Side-chain edits in a minibinder against an Enterobacterales ATP-binding protein

The target, an ATP-binding protein from Enterobacterales or one domain of it, had this sequence: MANPFDRMAARMDSVTLSRLGKPVTLGGADHIAVEAHFIPELQAMSGDGISLVIFTAGYRPHRNDAVIFTGKNYIVTRHQLFNGKPHIWIE

The starting binder, 87 residues long, had this sequence: SNELKNISKSAFQYFKNTHALIKEYVKKSGSKEAEKIIKKVEKLIKEIKDIIDSFSEEEIKKIYKDLMKLLTLALELLIEARKIIDN

A model of the two together, with the target as the first chain:
Amino acid sequence: MANPFDRMAARMDSVTLSRLGKPVTLGGADHIAVEAHFIPELQAMSGDGISLVIFTAGYRPHRNDAVIFTGKNYIVTRHQLFNGKPHIWIE
Amino acid sequence: SNELKNISKSAFQYFKNTHALIKEYVKKSGSKEAEKIIKKVEKLIKEIKDIIDSFSEEEIKKIYKDLMKLLTLALELLIEARKIIDN
């Protein structure tokens, strides 16, 4: 049985994706990412590079994955989870 | 043995992480109205953290429905703050 918090969290994810999401290409597939490098609590291990949380399903991160974001090419240098979603650093 | 406590910790972690994300976007927006909401949520974070850290599984069982309603309300506040900064 899904609890009310899980349903509200799904709504919050949907709103976050729709309002803050930006298109990103990961390994040739279309995804939606939210920029996260502005969040001090999440910056501690990677320094000041670009980081993205992938809000669309189906992406399994690996180092050196090709990334196209805002018309520029990057590679994945590090990854972890943010609320169960891939959180990648790119440069 | 700690089923509801672990579920509550997971929900709280989601809420805390989401608050951190929205707070930074609210700061960038400069919206004083949205910042007021973020501050209310920060107070809730502290209170809920104290409950989850200090309460036993048996104590959590007694308040579980109310705790989930409170976390849901707190998420609704974050949604409200984000809607404000869209405009």

The site combined a helical stretch of the target, from P4 to L20, with strand and loop residues including V34 to I39, F55, F82 and N83. Helix 1 of the binder spanned both regions, while helix 3 lay along the helical stretch. Every structure and effect on binding reported here was computed, not measured. Each trial edited the working design, meaning the best binder so far, and was compared with it.

1. L78->R replaced a helix 3 leucine that only grazed target M12. Predicted binding dropped sharply. The variant could not be placed reliably on the target, perhaps because a long, charged side chain was ill suited to this nonpolar spot.

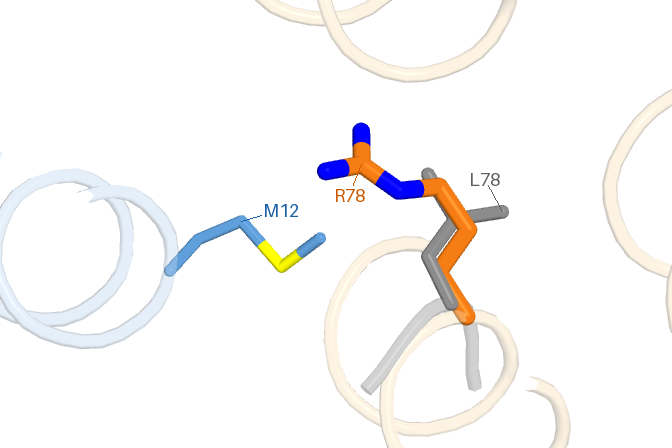
L78->R is overlaid on the earlier pose beside target M12, with the old side chain gray, the new one orange and target residues blue. Dashes in these pictures mark polar contacts in a single prediction; a bond that most other predictions lack is treated as absent in the text.

2. Y14->H changed a helix 1 tyrosine that touched target F5, A9, D13 and N83, hydrogen bonding to D13 and the A9 backbone. Scoring suggested much poorer binding. No dependable complex emerged, so a poor fit of the polar imidazole ring was only a conjecture.

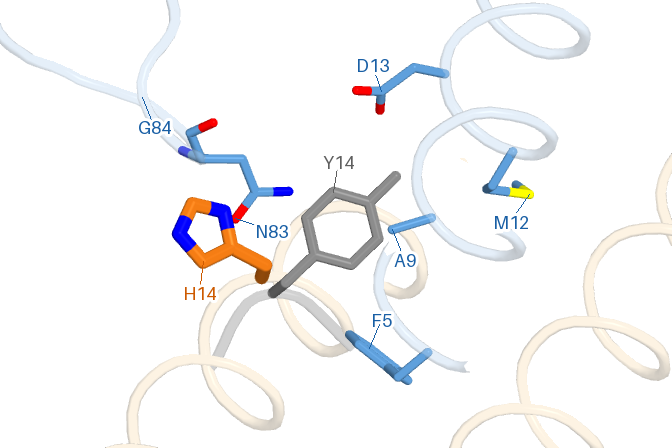
Y14->H is overlaid on the earlier pose among target F5, A9, D13 and N83.

3. Y25->R + T72->Q altered both contacting helices. The tyrosine had met target L20 and hydrogen bonded to the E35 backbone, while the threonine had rested against target M8. The pair shifted predicted binding very unfavorably. Without a credible pose, neither edit could be singled out from this trial.

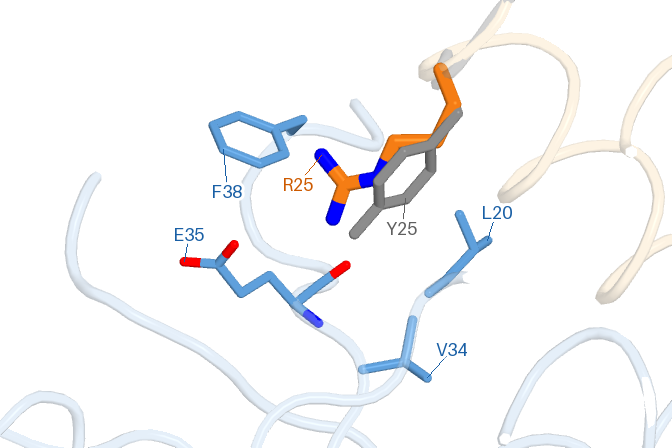
Y25->R is overlaid on the earlier pose near target L20, V34, E35 and F38.

4. E24->P + D86->S removed a helix 1 glutamate lying against target F38, I39 and P40, and a helix 3 aspartate salt-bridged to target R19. Per the model, recognition was greatly enhanced, and both edits were carried forward. The proline met target H37, and the serine still touched R19. Binder A20 gained target F38, while binder L21 exchanged target I39 for A36 and F55. Removing a charge from a nonpolar loop may have let helix 1 settle better, although neither edit was tested alone.

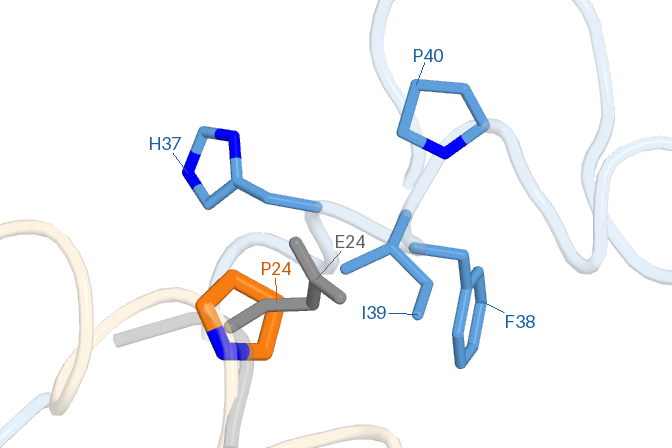
E24->P is shown with target H37, F38, I39 and P40.

5. K83->E reversed a positive charge on helix 3 that sat close to target R11. Predicted binding rose, and the edit was kept. The glutamate formed a salt bridge with target R19, so an attraction had probably replaced a repulsion.

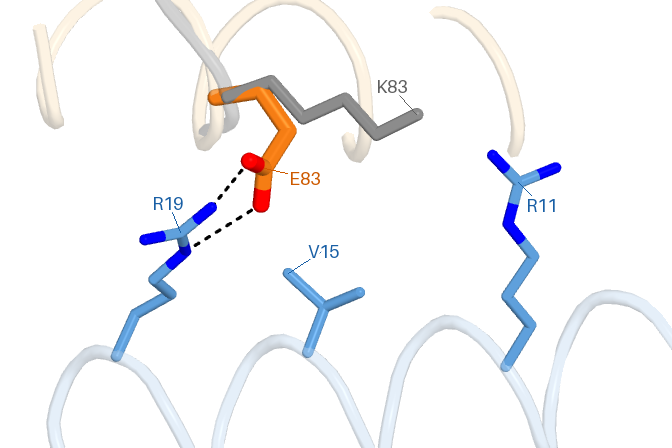
K83->E is shown with target R11, V15 and R19.

6. L21->M + T72->F changed a leucine nestled among target V34, A36, F38, F55 and F82, and a threonine that now touched target P4, F5 and M8 and hydrogen bonded to the F5 backbone. Scoring suggested far weaker binding. The pose shifted: methionine lacked the F38 and F55 contacts, and phenylalanine lay against target M8, R11 and M12. Either change of shape could have displaced the binder.

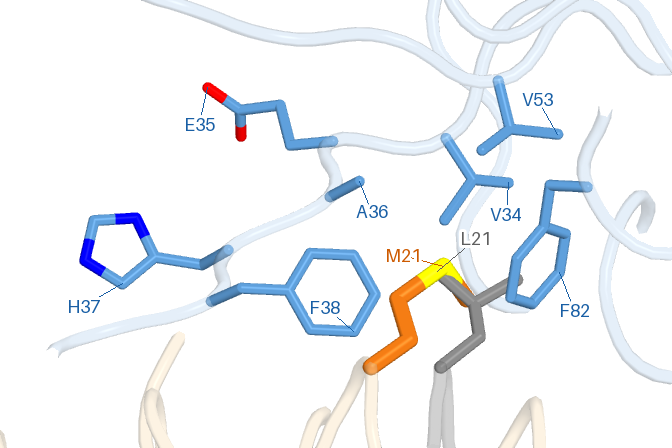
L21->M is shown with target V34, A36, F38 and F82.

7. T18->E + L21->T replaced the same leucine and a helix 1 threonine that touched target M12 and hydrogen bonded to N83. Together they moved computed binding far in the unfavorable direction. Glutamate preserved both interactions, but binder T21 reached only target P40. Lost hydrophobic packing was a plausible cause, though the added charge may also have mattered.

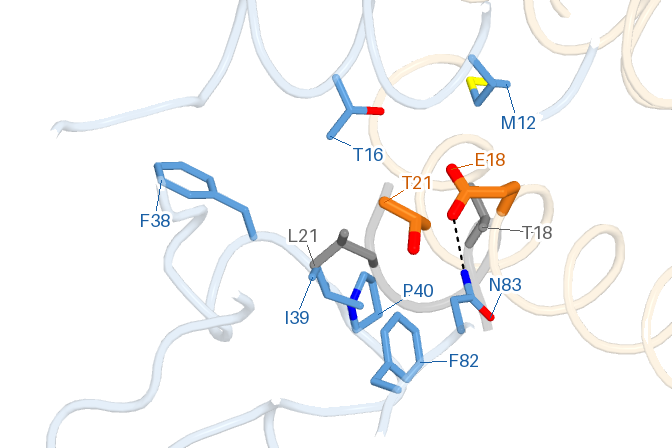
T18->E + L21->T is shown with target M12, P40, F82 and N83.

8. T72->W replaced the threonine beside target P4, F5 and M8. In the model, recognition was impaired. Tryptophan lay against target R7, M8 and R11 without the backbone hydrogen bond, and binder I22 lost target M12. The ring was probably too large for the threonine's niche.

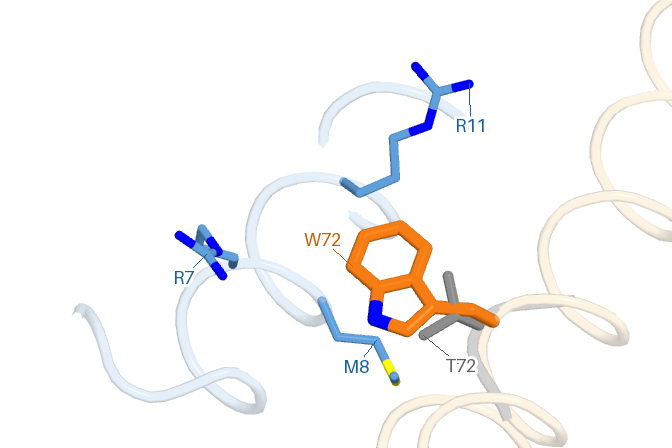
T72->W is shown with target R7, M8 and R11, the old binder overlaid on the new pose.

9. E76->N shortened and neutralized a helix 3 side chain resting on target M8. Predicted binding fell. Asparagine still touched M8, so the contacts did not explain the result, though the negative charge may have been useful near target R11.

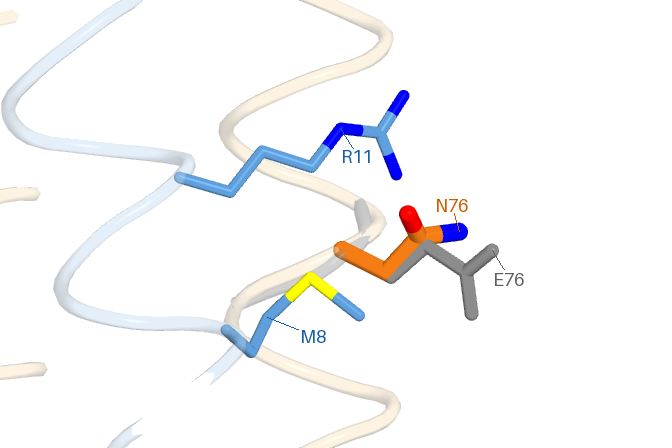
E76->N is shown with target M8 and R11.

10. E33->K + L73->Q changed residues on helices 2 and 3 that made no lasting contact with the target. Scoring pointed to poorer binding. Neither new residue engaged the target, yet binder A20 and L21 lost target F38 as binder P24 gained it. Any effect was presumably indirect and could not be assigned to one edit.

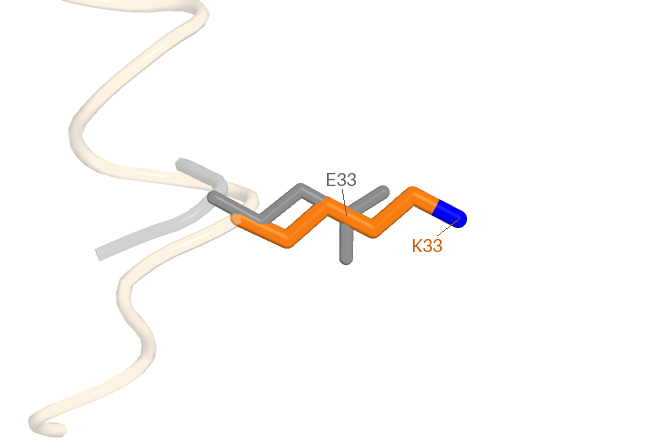
E33->K is shown with no target residue near enough to draw.

11. L78->Y replaced the leucine that by now sat against target M12. The edit shifted predicted binding strongly for the worse. Tyrosine left M12 for target V15 and a hydrogen bond to T16, and binder I22 also lost M12. The new bond apparently did not repay the disturbed packing.

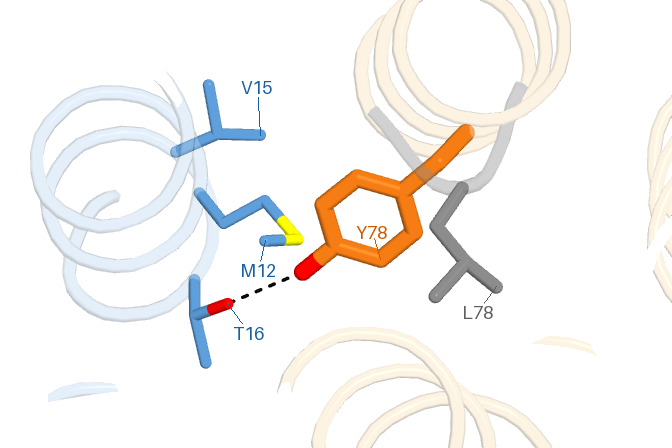
L78->Y is shown with target M12, V15 and T16.

12. T72->Q, now alone, replaced the threonine that touched target P4, F5 and M8. Modelled recognition was severely impaired. Glutamine retained P4 and F5 but lost M8 and the backbone hydrogen bond, and binder M68 parted from F5. A longer polar side chain seemed unable to reproduce the close fit, which may also have contributed in trial 3.

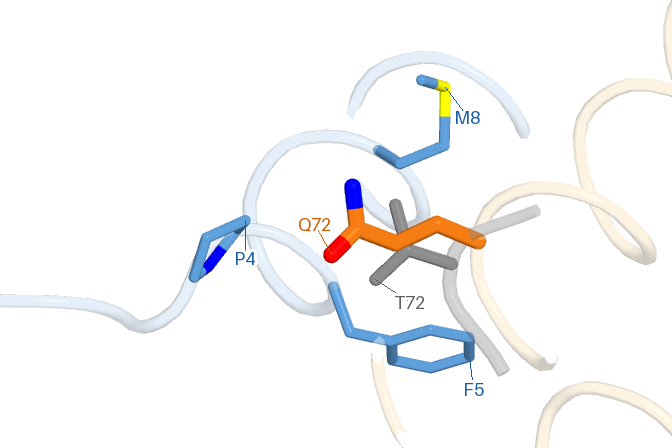
T72->Q is shown with target P4, F5 and M8.

13. L75->Q changed a helix 3 leucine in contact with target F5, M8 and A9. Predicted binding fell steeply. Glutamine instead touched target M12 and hydrogen bonded to the M8 backbone. Its amide was probably a poor substitute for leucine on this hydrophobic patch.

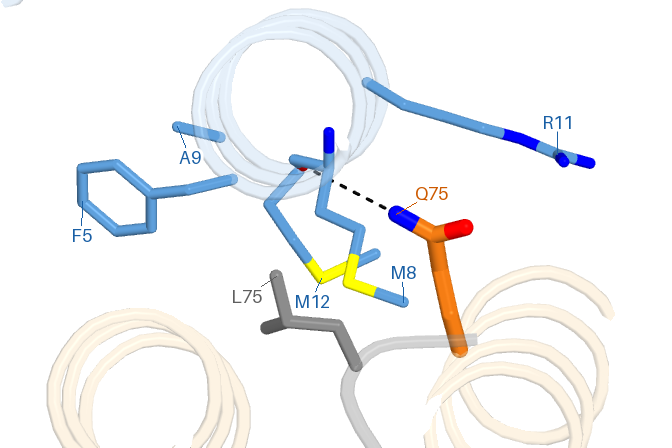
L75->Q is shown with target F5, M8, A9 and M12.

14. T72->M put a flexible, nonpolar residue in place of the threonine next to target P4, F5 and M8. Scoring suggested weaker binding. Methionine kept those neighbors but not the hydrogen bond, and binder L78 and I79 lost target M12 and R11, respectively. Threonine's hydroxyl, its small size or both therefore appeared to matter.

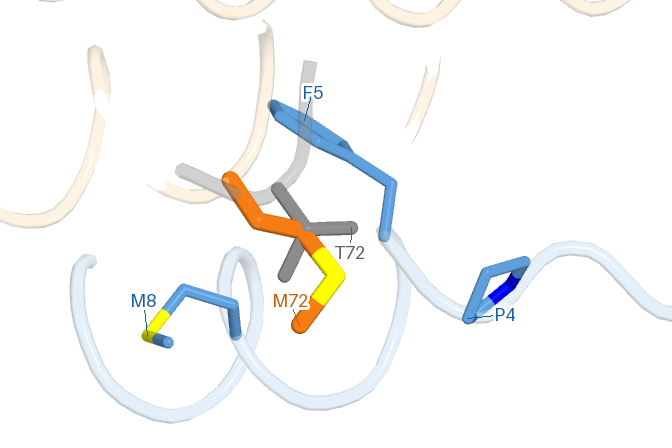
T72->M is shown with target P4, F5 and M8.

15. R82->V replaced a helix 3 arginine that lay against target V15, R19 and L20 and hydrogen bonded to the R19 backbone. The edit shifted predicted binding favorably and entered the working design. Valine kept V15 and R19, while binder Y14 gained target M12 and a backbone hydrogen bond to N83, and binder Y25 gained target V34. Removing a positive charge beside R19 probably outweighed the lost contacts.

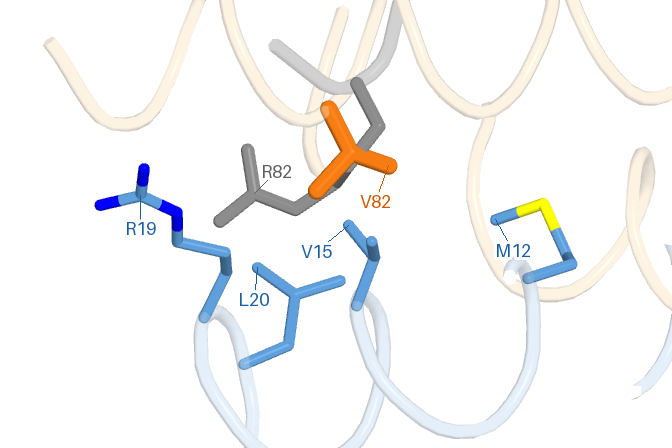
R82->V is shown with target M12, V15, R19 and L20.

16. Y14->T shortened the tyrosine that touched target F5, A9, M12, D13 and N83. Per the model, recognition was left about the same, and the working design retained tyrosine. Threonine kept only F5 and N83, including the hydrogen bond from its own backbone to N83. The ring's further contacts thus seemed dispensable here, so their loss alone was unlikely to explain the histidine result, obtained in an earlier design.

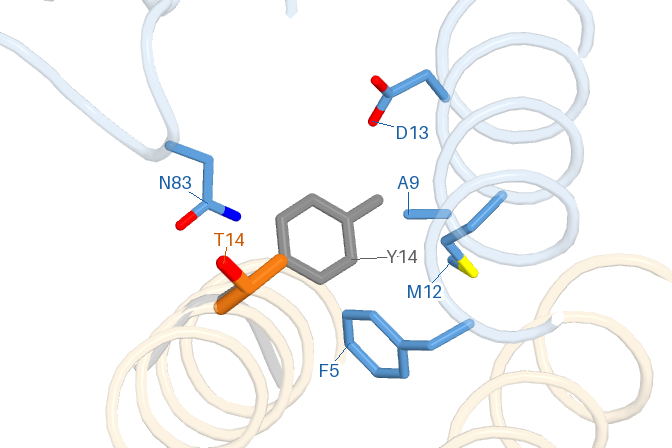
Y14->T is shown with target F5, A9, M12, D13 and N83.

The best design overall carried E24->P + R82->V + K83->E + D86->S. Its interface was modelled with confidence, and it was predicted to bind far better than the start. Its sequence was: SNELKNISKSAFQYFKNTHALIKPYVKKSGSKEAEKIIKKVEKLIKEIKDIIDSFSEEEIKKIYKDLMKLLTLALELLIEAVEIISN

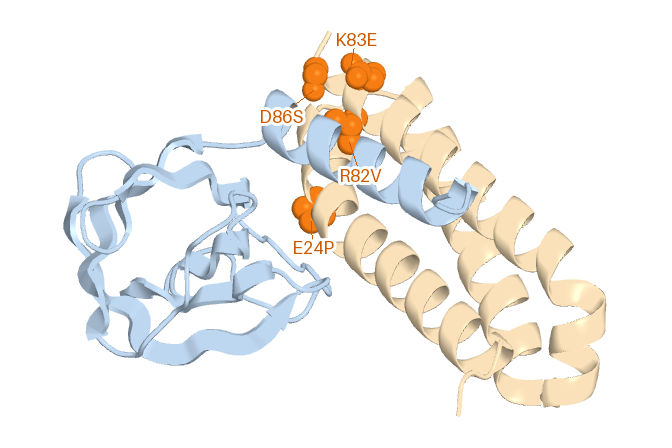
The final complex is shown with the target pale blue, the binder pale orange and the side chains that differ from the start as orange spheres.

The predictions favored leucines on the target's hydrophobic patches: binder L75 against F5, M8 and A9, binder L78 against M12 and, on evidence from paired edits only, binder L21 against V34, A36, F55 and F82. Binder position 72 did best with threonine, hydrogen bonded to the target F5 backbone, and position 14 accepted tyrosine or threonine. Near the target's arginines, the preferred binder residues were glutamate at 76 and 83 and valine at 82, while binder P24 and S86 were favored as a pair. The predictions argued against larger side chains at binder position 72, glutamine at 75, arginine or tyrosine at 78, histidine at 14, and positive charge facing target R11 and R19.